Reshaping a Nanobody Against TnpV

The target is the TnpV protein of Christensenella: MIELNYLEEADGTMKPLLEVKETILPLTKYGLMRKKFLKEQMSAVYLSLQVTDSLYEHCREVETRAQDMKERVKKDLRALSKPPETEDFMEMVAYQNGIDHQAEEMVLKEIVYSKEIPTITMKKE

The starting nanobody, numbered sequentially along its chain like the target, is: QVQLVESGGGLVQAEGSLRLSCLVSGDSFSFYEMGWYRQAPGKQREFVARIYATGLIAYADSVRGRFTISKDNSKKTLYLQMGSLQPEDTAVYYCRLESRGSYWGQGTQVTVSS

This is the structural model for those sequences.
């Protein structure tokens, strides 16, 4: 049975969340980068998350926040620096890549590579 | 662990001004994004203004030029200066902060009479 739940978007709007019985999805780019960063730069924290069975949940949470922030930053940057009025494909690609790189730099610095110690939630029984 | 407390709401006449404050309390004032959202009766919550740790600021089109977001790190406070208020600005205004998690205040009522 699929239960329909709602999740607030980064901009404050609500959308339905489809819950499927497959509850483990592979980590994506920012989640994998967070995992690597913890393993290489914060090994004590990495080990603590492993032994409390919280590593995947933490990295999933981080990648979600990073992607949500990235989309907000991109929208805000486009509002400040409108895309060129052009039919030149390469000029438009350069603009979009510039927006993407600037947004990614922000989310990497503030979220993915954050050195703040995560709160560890004990596994519930 | 992080708490957000809004204040400064109230009743004001059209064309009036209000200044909302959001006091951040807790272990750290370390955050990468803060903002104001509002929800009018019967409507979905909507974005109003946002400020990032880098200093980037964004406004909803409906408030651009009338509202100003700012922060004071020493007072751990986010502000929203609202000018040229109209009845359409009537809503509960919420403070939001992004740090180790997403945090919301309980909201403050702003009512603009015609």
């Amino acid at each position: 049975m699929i239960e329909l739940n709602y999740l607030e978007e980064a901009d404050g709007t609500m959308k339905p969340l489809l819950e499927v019985k497959e509850t483990i999805l592979p980590l994506t780019k920012y989640g994998l980068m967070r995992k690597k960063f913890l393993k290489e730069q914060m090994s004590a924290v990495y080990l603590s998350l492993q032994v409390t069975d919280s590593l995947y949940e933490h990295c999933r949470e981080v990648e979600t926040r990073a992607q949500d922030m990235k989309e907000r930053v991109k929208k805000d940057l486009r509002a400040l620096s409108k895309p060129p009025e052009t039919e030149d494909f390469m000029e438009m690609v350069a603009y979009q890549n510039g927006i993407d790189h600037q947004a990614e730099e922000m989310v990497l610095k503030e979220i993915v590579y954050s050195k703040e110690i995560p709160t560890i939630t004990m596994k519930k029984e | 662990q992080v708490q957000l407390v809004e204040s400064g709401g109230g009743l004001v006449q059209a064309e009036g001004s209000l200044r909302l404050s959001c006091l951040v309390s807790g272990d750290s004032f370390s955050f990468y994004e803060m903002g104001w959202y509002r929800q009018a009766p019967g409507k979905q919550r909507e974005f109003v203004a946002r400020i990032y740790a880098t200093g980037l600021i964004a406004y909803a089109d409906s408030v651009r030029g009338r509202f100003t977001i700012s922060k004071d790190n020493s007072k751990k406070t986010l502000y929203l200066q609202m000018g040229s208020l109209q009845p359409e600005d009537t809503a509960v205004y919420y403070c939001r902060l992004e740090s180790r998690g997403s945090y919301w205040g309980q909201g403050t009522q702003v009512t603009v009479s015609s």

All structures and binding outcomes here are computed predictions, not measurements.

The first round makes the swap T54V in the nanobody's CDR2, where the threonine rests against target M106. The variant underperforms the parent sequence in silico and is dropped. Valine, similar in shape, still meets M106, so the loss may lie in the missing hydroxyl, although the contacts do not show its role.

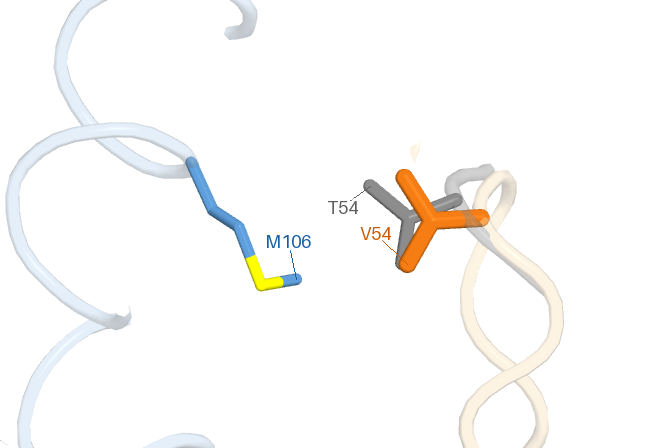
T54V beside target M106, with the old side chain gray, the new one orange and target residues blue. In every panel, a dashed line is a polar contact in that particular model; the text goes by what most predictions agree on, which may be fewer bonds.

Round 2 tries R50K. This CDR2 arginine forms a salt bridge with target D76 and lies against target R72, despite their like charges. By the model, the lysine variant is far less likely to bind, and no reliable complex emerges. Positive charge alone seems insufficient, perhaps because arginine's flat guanidinium group can stack on another arginine while reaching a carboxylate.

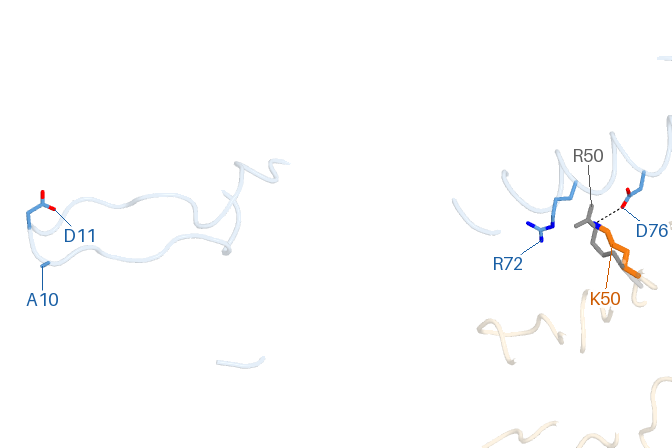
R50K with target A10, D11, R72 and D76.

Round 3 combines R50Q/T54I, replacing the CDR2 residues that bridge to target D76 and touch target M106. The calculation strongly disfavors the pair and cannot place the nanobody with confidence. Glutamine cannot form the salt bridge and isoleucine lacks a hydroxyl, but their effects cannot be separated.

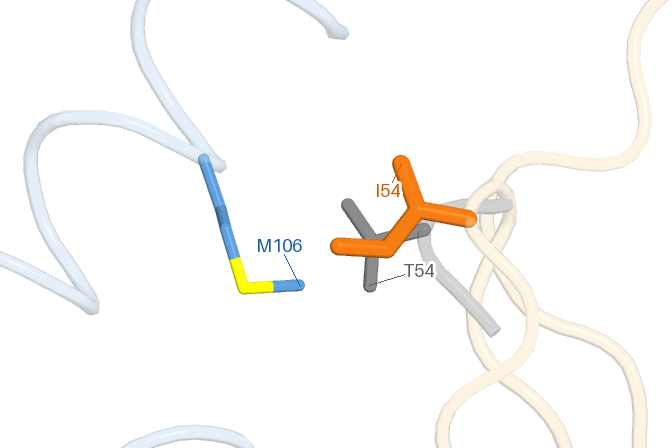
T54I near target M106, with the variant laid onto the parent's pose.

Y52R/A58N follows, also in CDR2. Y52 touches target M69, V73, D76 and M106 and hydrogen-bonds to D76, while A58 sits against D76. These swaps are predicted to diminish binding sharply, and the pose becomes uncertain. A charged side chain probably suits the largely hydrophobic patch around Y52 poorly, though the larger residue at 58 may also contribute.

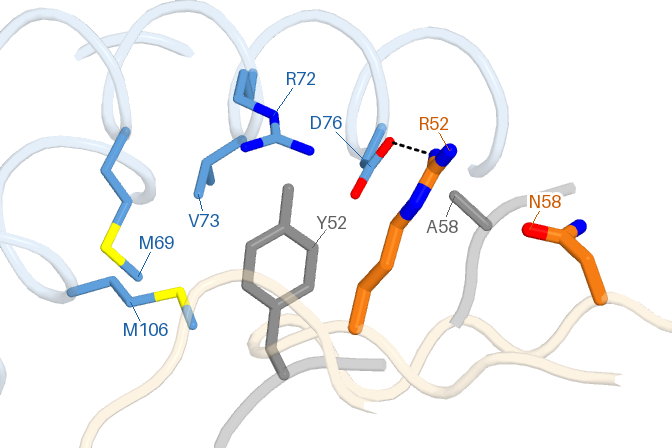
Y52R/A58N with target M69, R72, V73, D76 and M106.

Round 5 turns to CDR1 with E33M. The glutamate lies alongside target R72 and forms a salt bridge with it. In silico, the variant underperforms by a wide margin. Methionine only grazes R72, suggesting that this position needs a negative charge, which may also offset the nanobody's own arginines nearby.

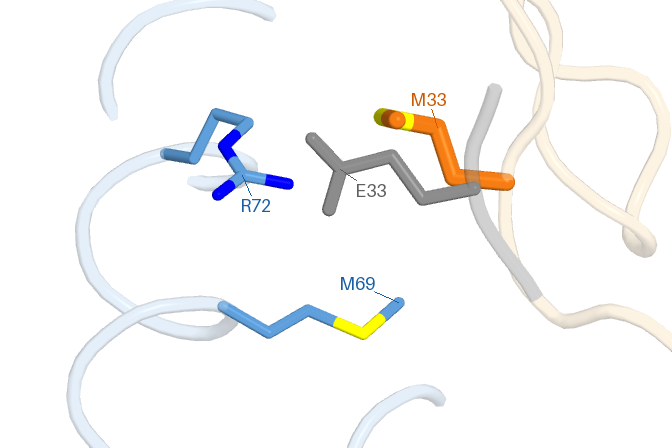
E33M with target M69 and R72.

In round 6 the swaps are Y52F/L56I/E98P. Y52 hydrogen-bonds to target D76 from its hydrophobic patch, L56 in CDR2 touches target L77, and E98 in CDR3 just brushes target R72. The combination is much less likely to bind, by the model, which finds no dependable pose. The lost tyrosine hydroxyl, altered branching at 56 and a backbone constrained by proline are all possible causes.

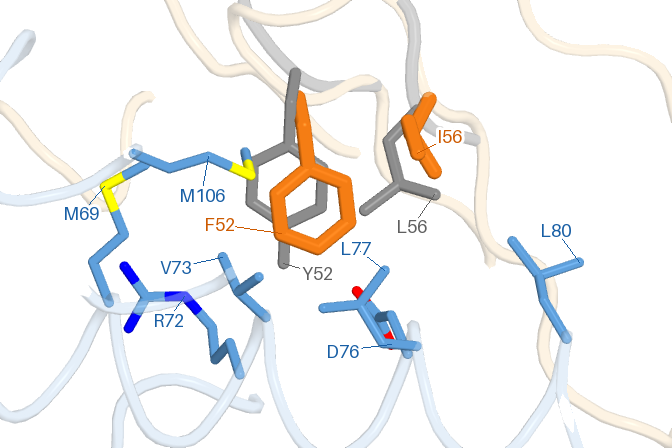
Y52F/L56I laid onto the parent's pose, near target M69, V73, D76, L77 and M106.

Round 7 applies Y52S/T54S, shortening two CDR2 side chains that both touch target M106. It is heavily disfavored by the calculation, with no trustworthy placement. Serine keeps a hydroxyl at each position, but at 52 it is probably too short to cover the hydrophobic surface or reach target D76.

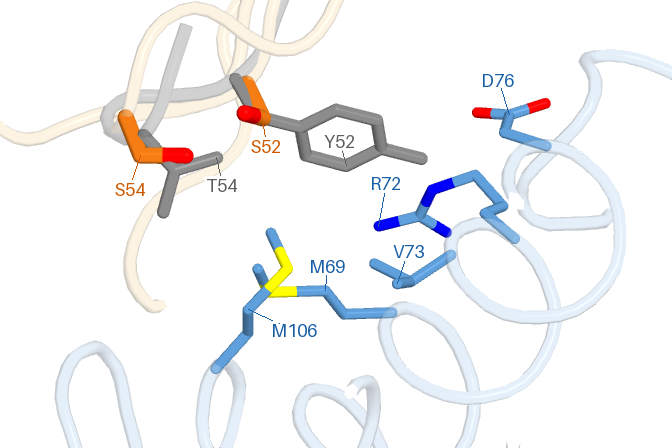
Y52S/T54S laid onto the parent's pose, near target M69, R72, V73, D76 and M106.

Round 8 makes A58G, removing the CDR2 methyl group that meets target D76. The swap is predicted to boost binding, and the variant becomes the parent sequence. Glycine itself hardly contacts D76, but L56 now touches that residue, and Y52 gains a hydrogen bond to the backbone of target R72. The freed space or added flexibility may let the loop settle more closely.

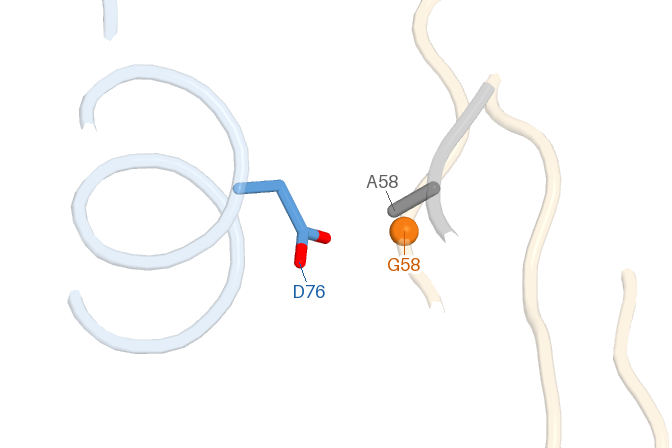
A58G beside target D76.

Next comes Y32A in CDR1. The tyrosine hydrogen-bonds to target R65 and lies against target M69, E110 and I111. This variant is less likely to bind, by the model, and is set aside. Alanine keeps no lasting contact, and L56 loses touch with target D76. The nanobody's A53 and T54 now reach target E110, but apparently do not make up for the ring.

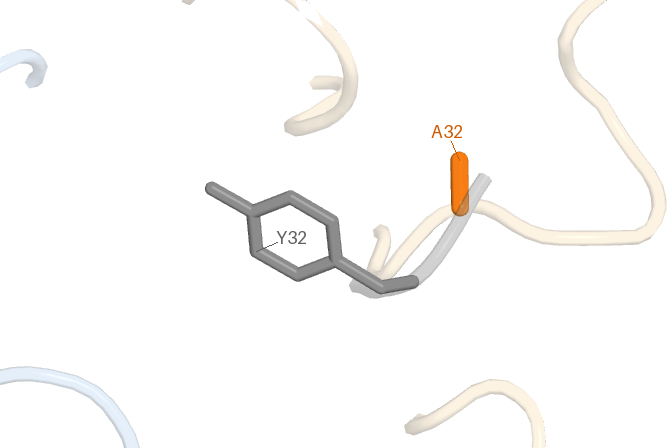
Y32A, with the earlier nanobody laid onto the new pose.

Round 10 tests S30N/Y32A/G101Q. Y32 has the contacts just described, while S30 in CDR1 and G101 in CDR3 have no persistent partner in the current parent. The trio outperforms that parent in silico, and all three swaps are kept. A32 now touches target M69 and E110, N30 grazes target E116, and Q101 grazes target E61 and R65. The nanobody's A53 also meets E110, and its E98 forms a salt bridge with R65. Since Y32A alone was disfavored, its effect seems to depend on its companions, perhaps through a shift in how the loops sit.

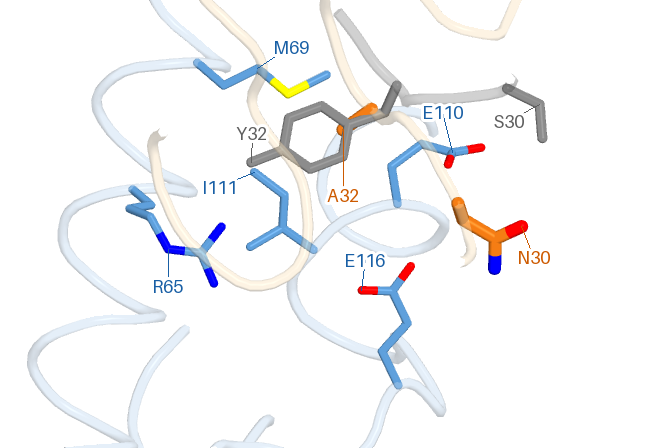
S30N/Y32A with target R65, M69, E110, I111 and E116.

Round 11 introduces Y52R/S102A. Besides its hydrophobic contacts, Y52 now hydrogen-bonds to target D76 and the backbone of target R72 and V73, whereas S102 in CDR3 only skims target R65. The predicted result is greatly diminished binding, without a credible pose. Y52R is the likelier cause because it disturbs so much more of the interface, although it is not tested alone.

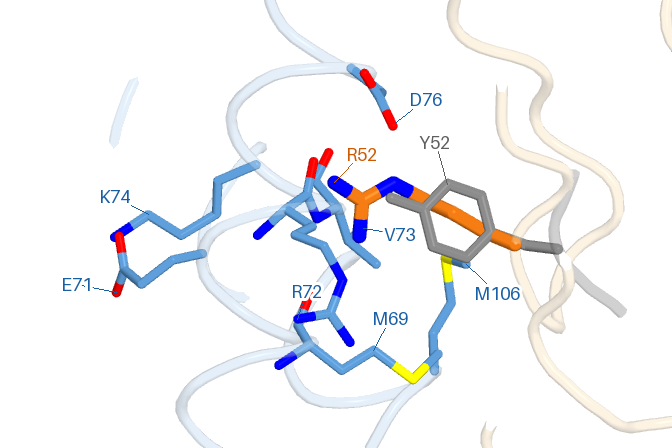
Y52R laid onto the parent's pose, near target M69, R72, V73, D76 and M106.

Round 12 tries G58N, where the CDR2 glycine makes only glancing contact with target D76. The calculation disfavors it strongly. Asparagine does touch D76 and hydrogen-bond to it, and the nanobody gains contacts with target E110 and E116. However, A32 leaves target M69 and E110, and Y52 loses its bond to the backbone of target R72. With glycine also preferred to alanine, the likely lesson is that bulk here displaces better interactions.

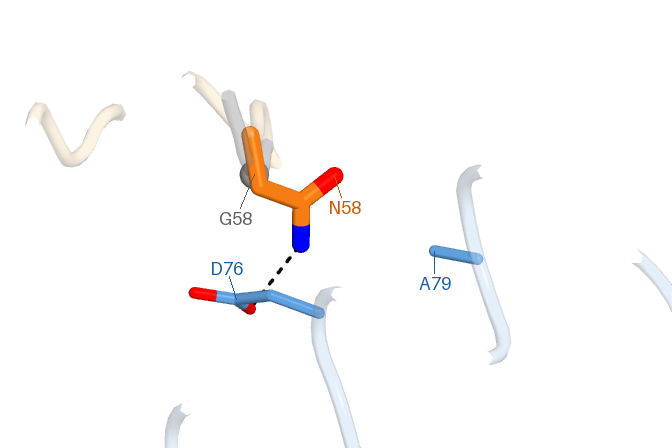
G58N with target D76 and A79.

S28T/Q101G is the change in round 13. S28 in CDR1 has no stable target contact, and Q101 lightly touches target E61 and R65. By the model, the variant is more likely to bind, so it becomes the parent sequence. T28 hydrogen-bonds to target E116, while the restored G101 remains at the margin of E61 and R65. The new bond is a plausible explanation, but neither swap is isolated.

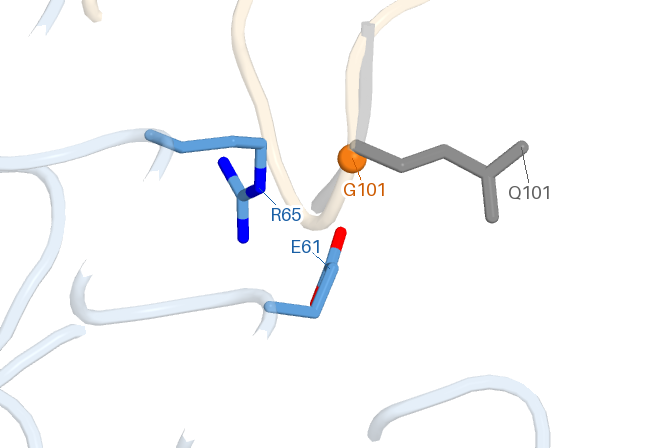
Q101G with target E61 and R65.

Round 14 makes R96H in CDR3, replacing an arginine that sits close to the like-charged target R72. The swap is predicted to diminish binding. Histidine makes no sustained target contact, and over in CDR1, F29 and N30 lose their backbone hydrogen bonds to target E116. R96 may help to position the loops, which would outweigh any repulsion it causes.

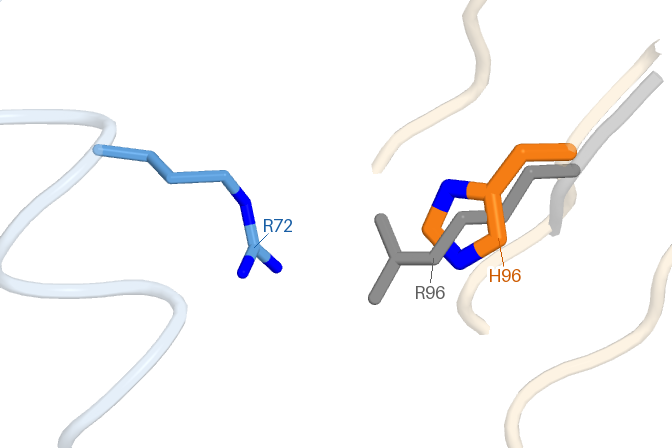
R96H near target R72.

Round 15 combines T28K/F29K/R100M. All three original residues engage target E116: T28 by a hydrogen bond, F29 by a backbone bond and close contact, and R100 in CDR3 by resting against it while its backbone bonds to target R65. The set underperforms in silico. K28 forms a salt bridge with E116, and M100 keeps the R65 bond while engaging E116 and target P118. Yet K29 has no regular partner, N30 loses E116, and E33 fits less closely against target R72. These losses appear to outweigh the added charge pair.

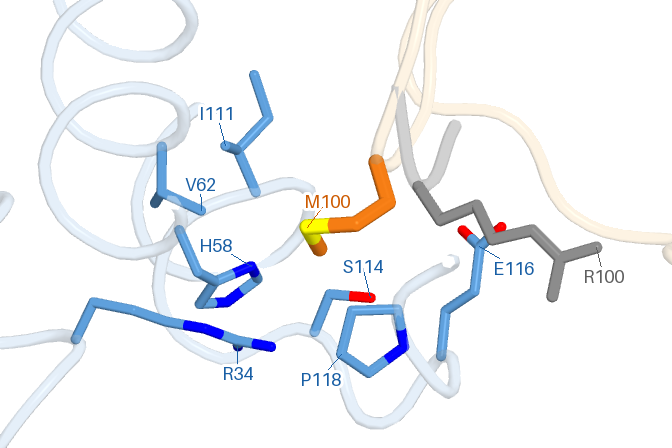
R100M amid target residues including I111, S114, E116 and P118.

In round 16, T54S/S102A alters the CDR2 contact with target M106 and the faint CDR3 contact with target R65. The pair is disfavored by the calculation. S54 still touches M106, A102 has no consistent contact, and T28 and F29 lose their hold on target E116. Taken with the valine result, this hints that position 54 uses both the methyl and the hydroxyl of threonine, though S102A could be responsible here.

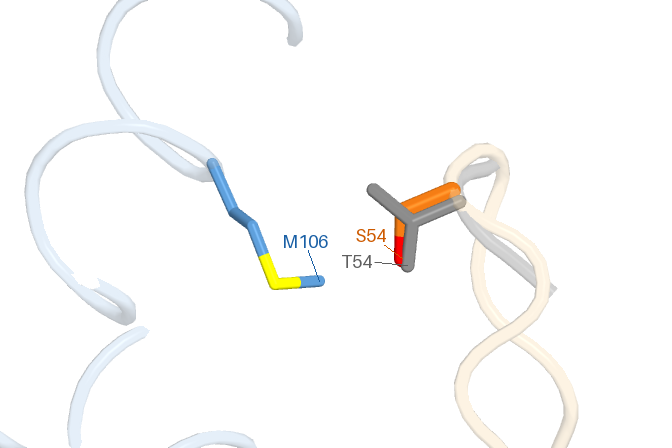
T54S beside target M106.

Round 17 tests the reversion N30S in CDR1. In the current parent, N30 hydrogen-bonds to target S114 and the backbone of target E110, and it touches target E116 and bonds to it through its own backbone. Predicted binding is essentially unchanged, and the parent keeps N30. Serine gives up the first two bonds but retains the E116 contacts, while R100 gains a salt bridge to E116. The asparagine's extra bonds therefore seem dispensable, or are compensated.

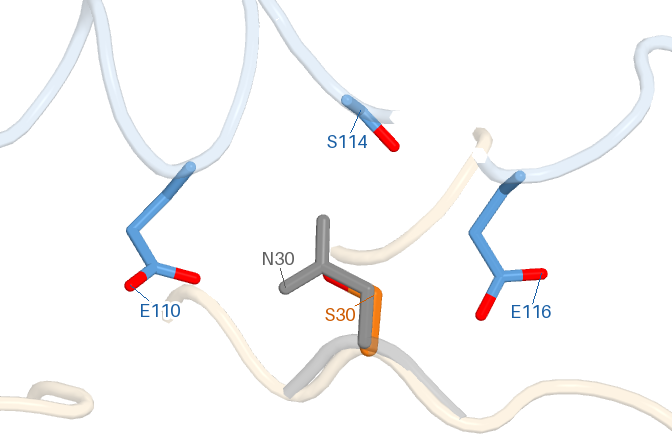
N30S with target E110, S114 and E116.

Round 18 joins N30S/A32Y/S102T. N30 has the contacts just described, A32 touches target M69 and E110, and S102 skims target R65. The variant is far less likely to bind, by the model. Y32 recovers its contacts with target R65 and I111, S30 keeps only its backbone bond to target E116, and T102 has no lasting partner. T28 and F29 lose their bonds to E116, and A53 leaves E110. Since N30S alone was neutral, the bulky ring may be disturbing the present CDR1 arrangement, though S102T cannot be excluded.

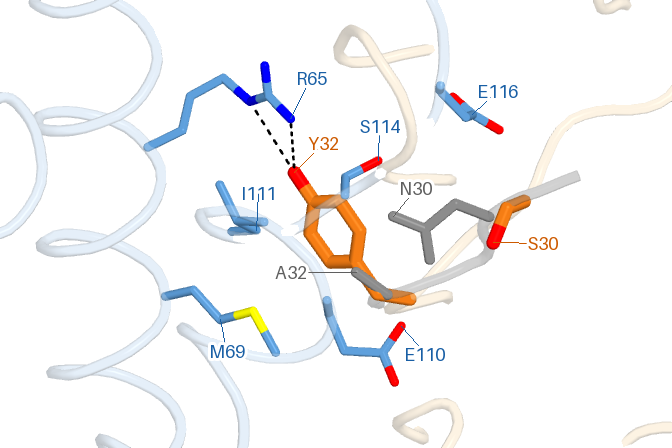
N30S/A32Y with target R65, M69, E110, I111, S114 and E116.

Round 19 applies R50A/Y52F/R100Q. R50 and Y52 both bond to target D76 and touch target R72, while R100 contacts target R65 and E116. The calculation strongly disfavors the variant and yields no convincing complex. Removing both the salt bridge and the hydroxyl directed at D76 is a likely cause, with the share of R100Q unknown.

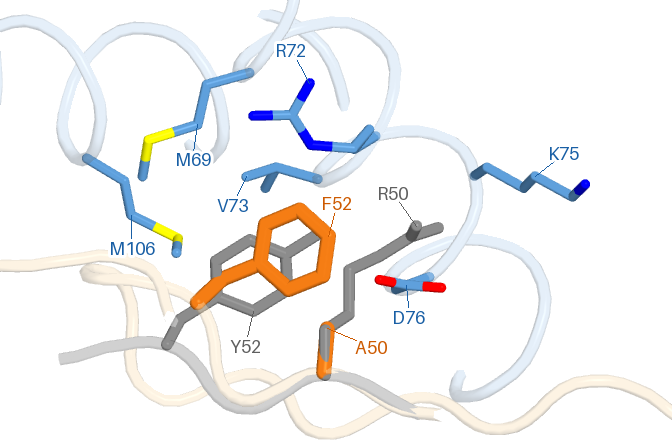
R50A/Y52F laid onto the parent's pose, near target M69, R72, V73, D76 and M106.

The best design overall is the parent sequence from round 13, carrying S28T/S30N/Y32A/A58G. Its interface is modelled with confidence, and it is predicted to be far more likely to bind than the starting nanobody.

Its sequence is: QVQLVESGGGLVQAEGSLRLSCLVSGDTFNFAEMGWYRQAPGKQREFVARIYATGLIGYADSVRGRFTISKDNSKKTLYLQMGSLQPEDTAVYYCRLESRGSYWGQGTQVTVSS

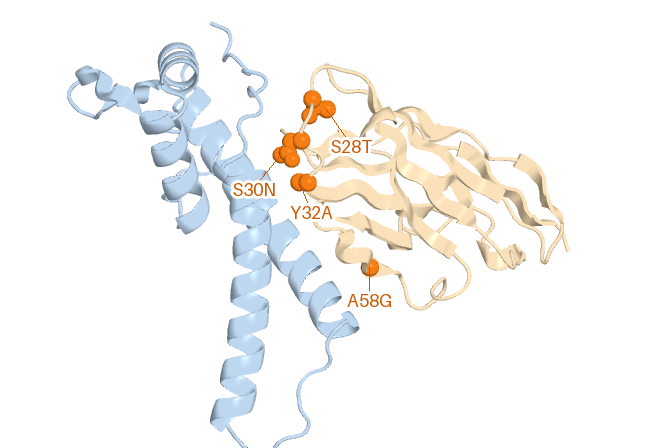
The final complex, with the target pale blue, the nanobody pale orange and side chains that differ from the start as orange spheres.

The predictions favor a binder anchored on the helical surface around target R72 and D76. They prefer glutamate at nanobody position 33 to pair with R72, arginine at 50 to bridge to D76, and tyrosine at 52 to cover target M69, V73 and M106 while hydrogen-bonding to D76. Every variant altering one of these three is strongly disfavored, although Y52 is never changed alone. Around this core, the calculation prefers threonine at 54 beside M106, glycine at 58 and arginine at 96, with L56 retained against target L77.

At the other side of the interface, the favored design holds target E116 through T28 and the backbone of positions 29 and 30, while CDR3 engages target R65. Position 30 accepts asparagine or serine, and alanine at 32 is favored only in the company of other swaps. The predictions argue against adding bulk at 58, substituting lysine for R50, removing the charge at 33, and gaining a local hydrogen bond or salt bridge at the expense of neighboring contacts.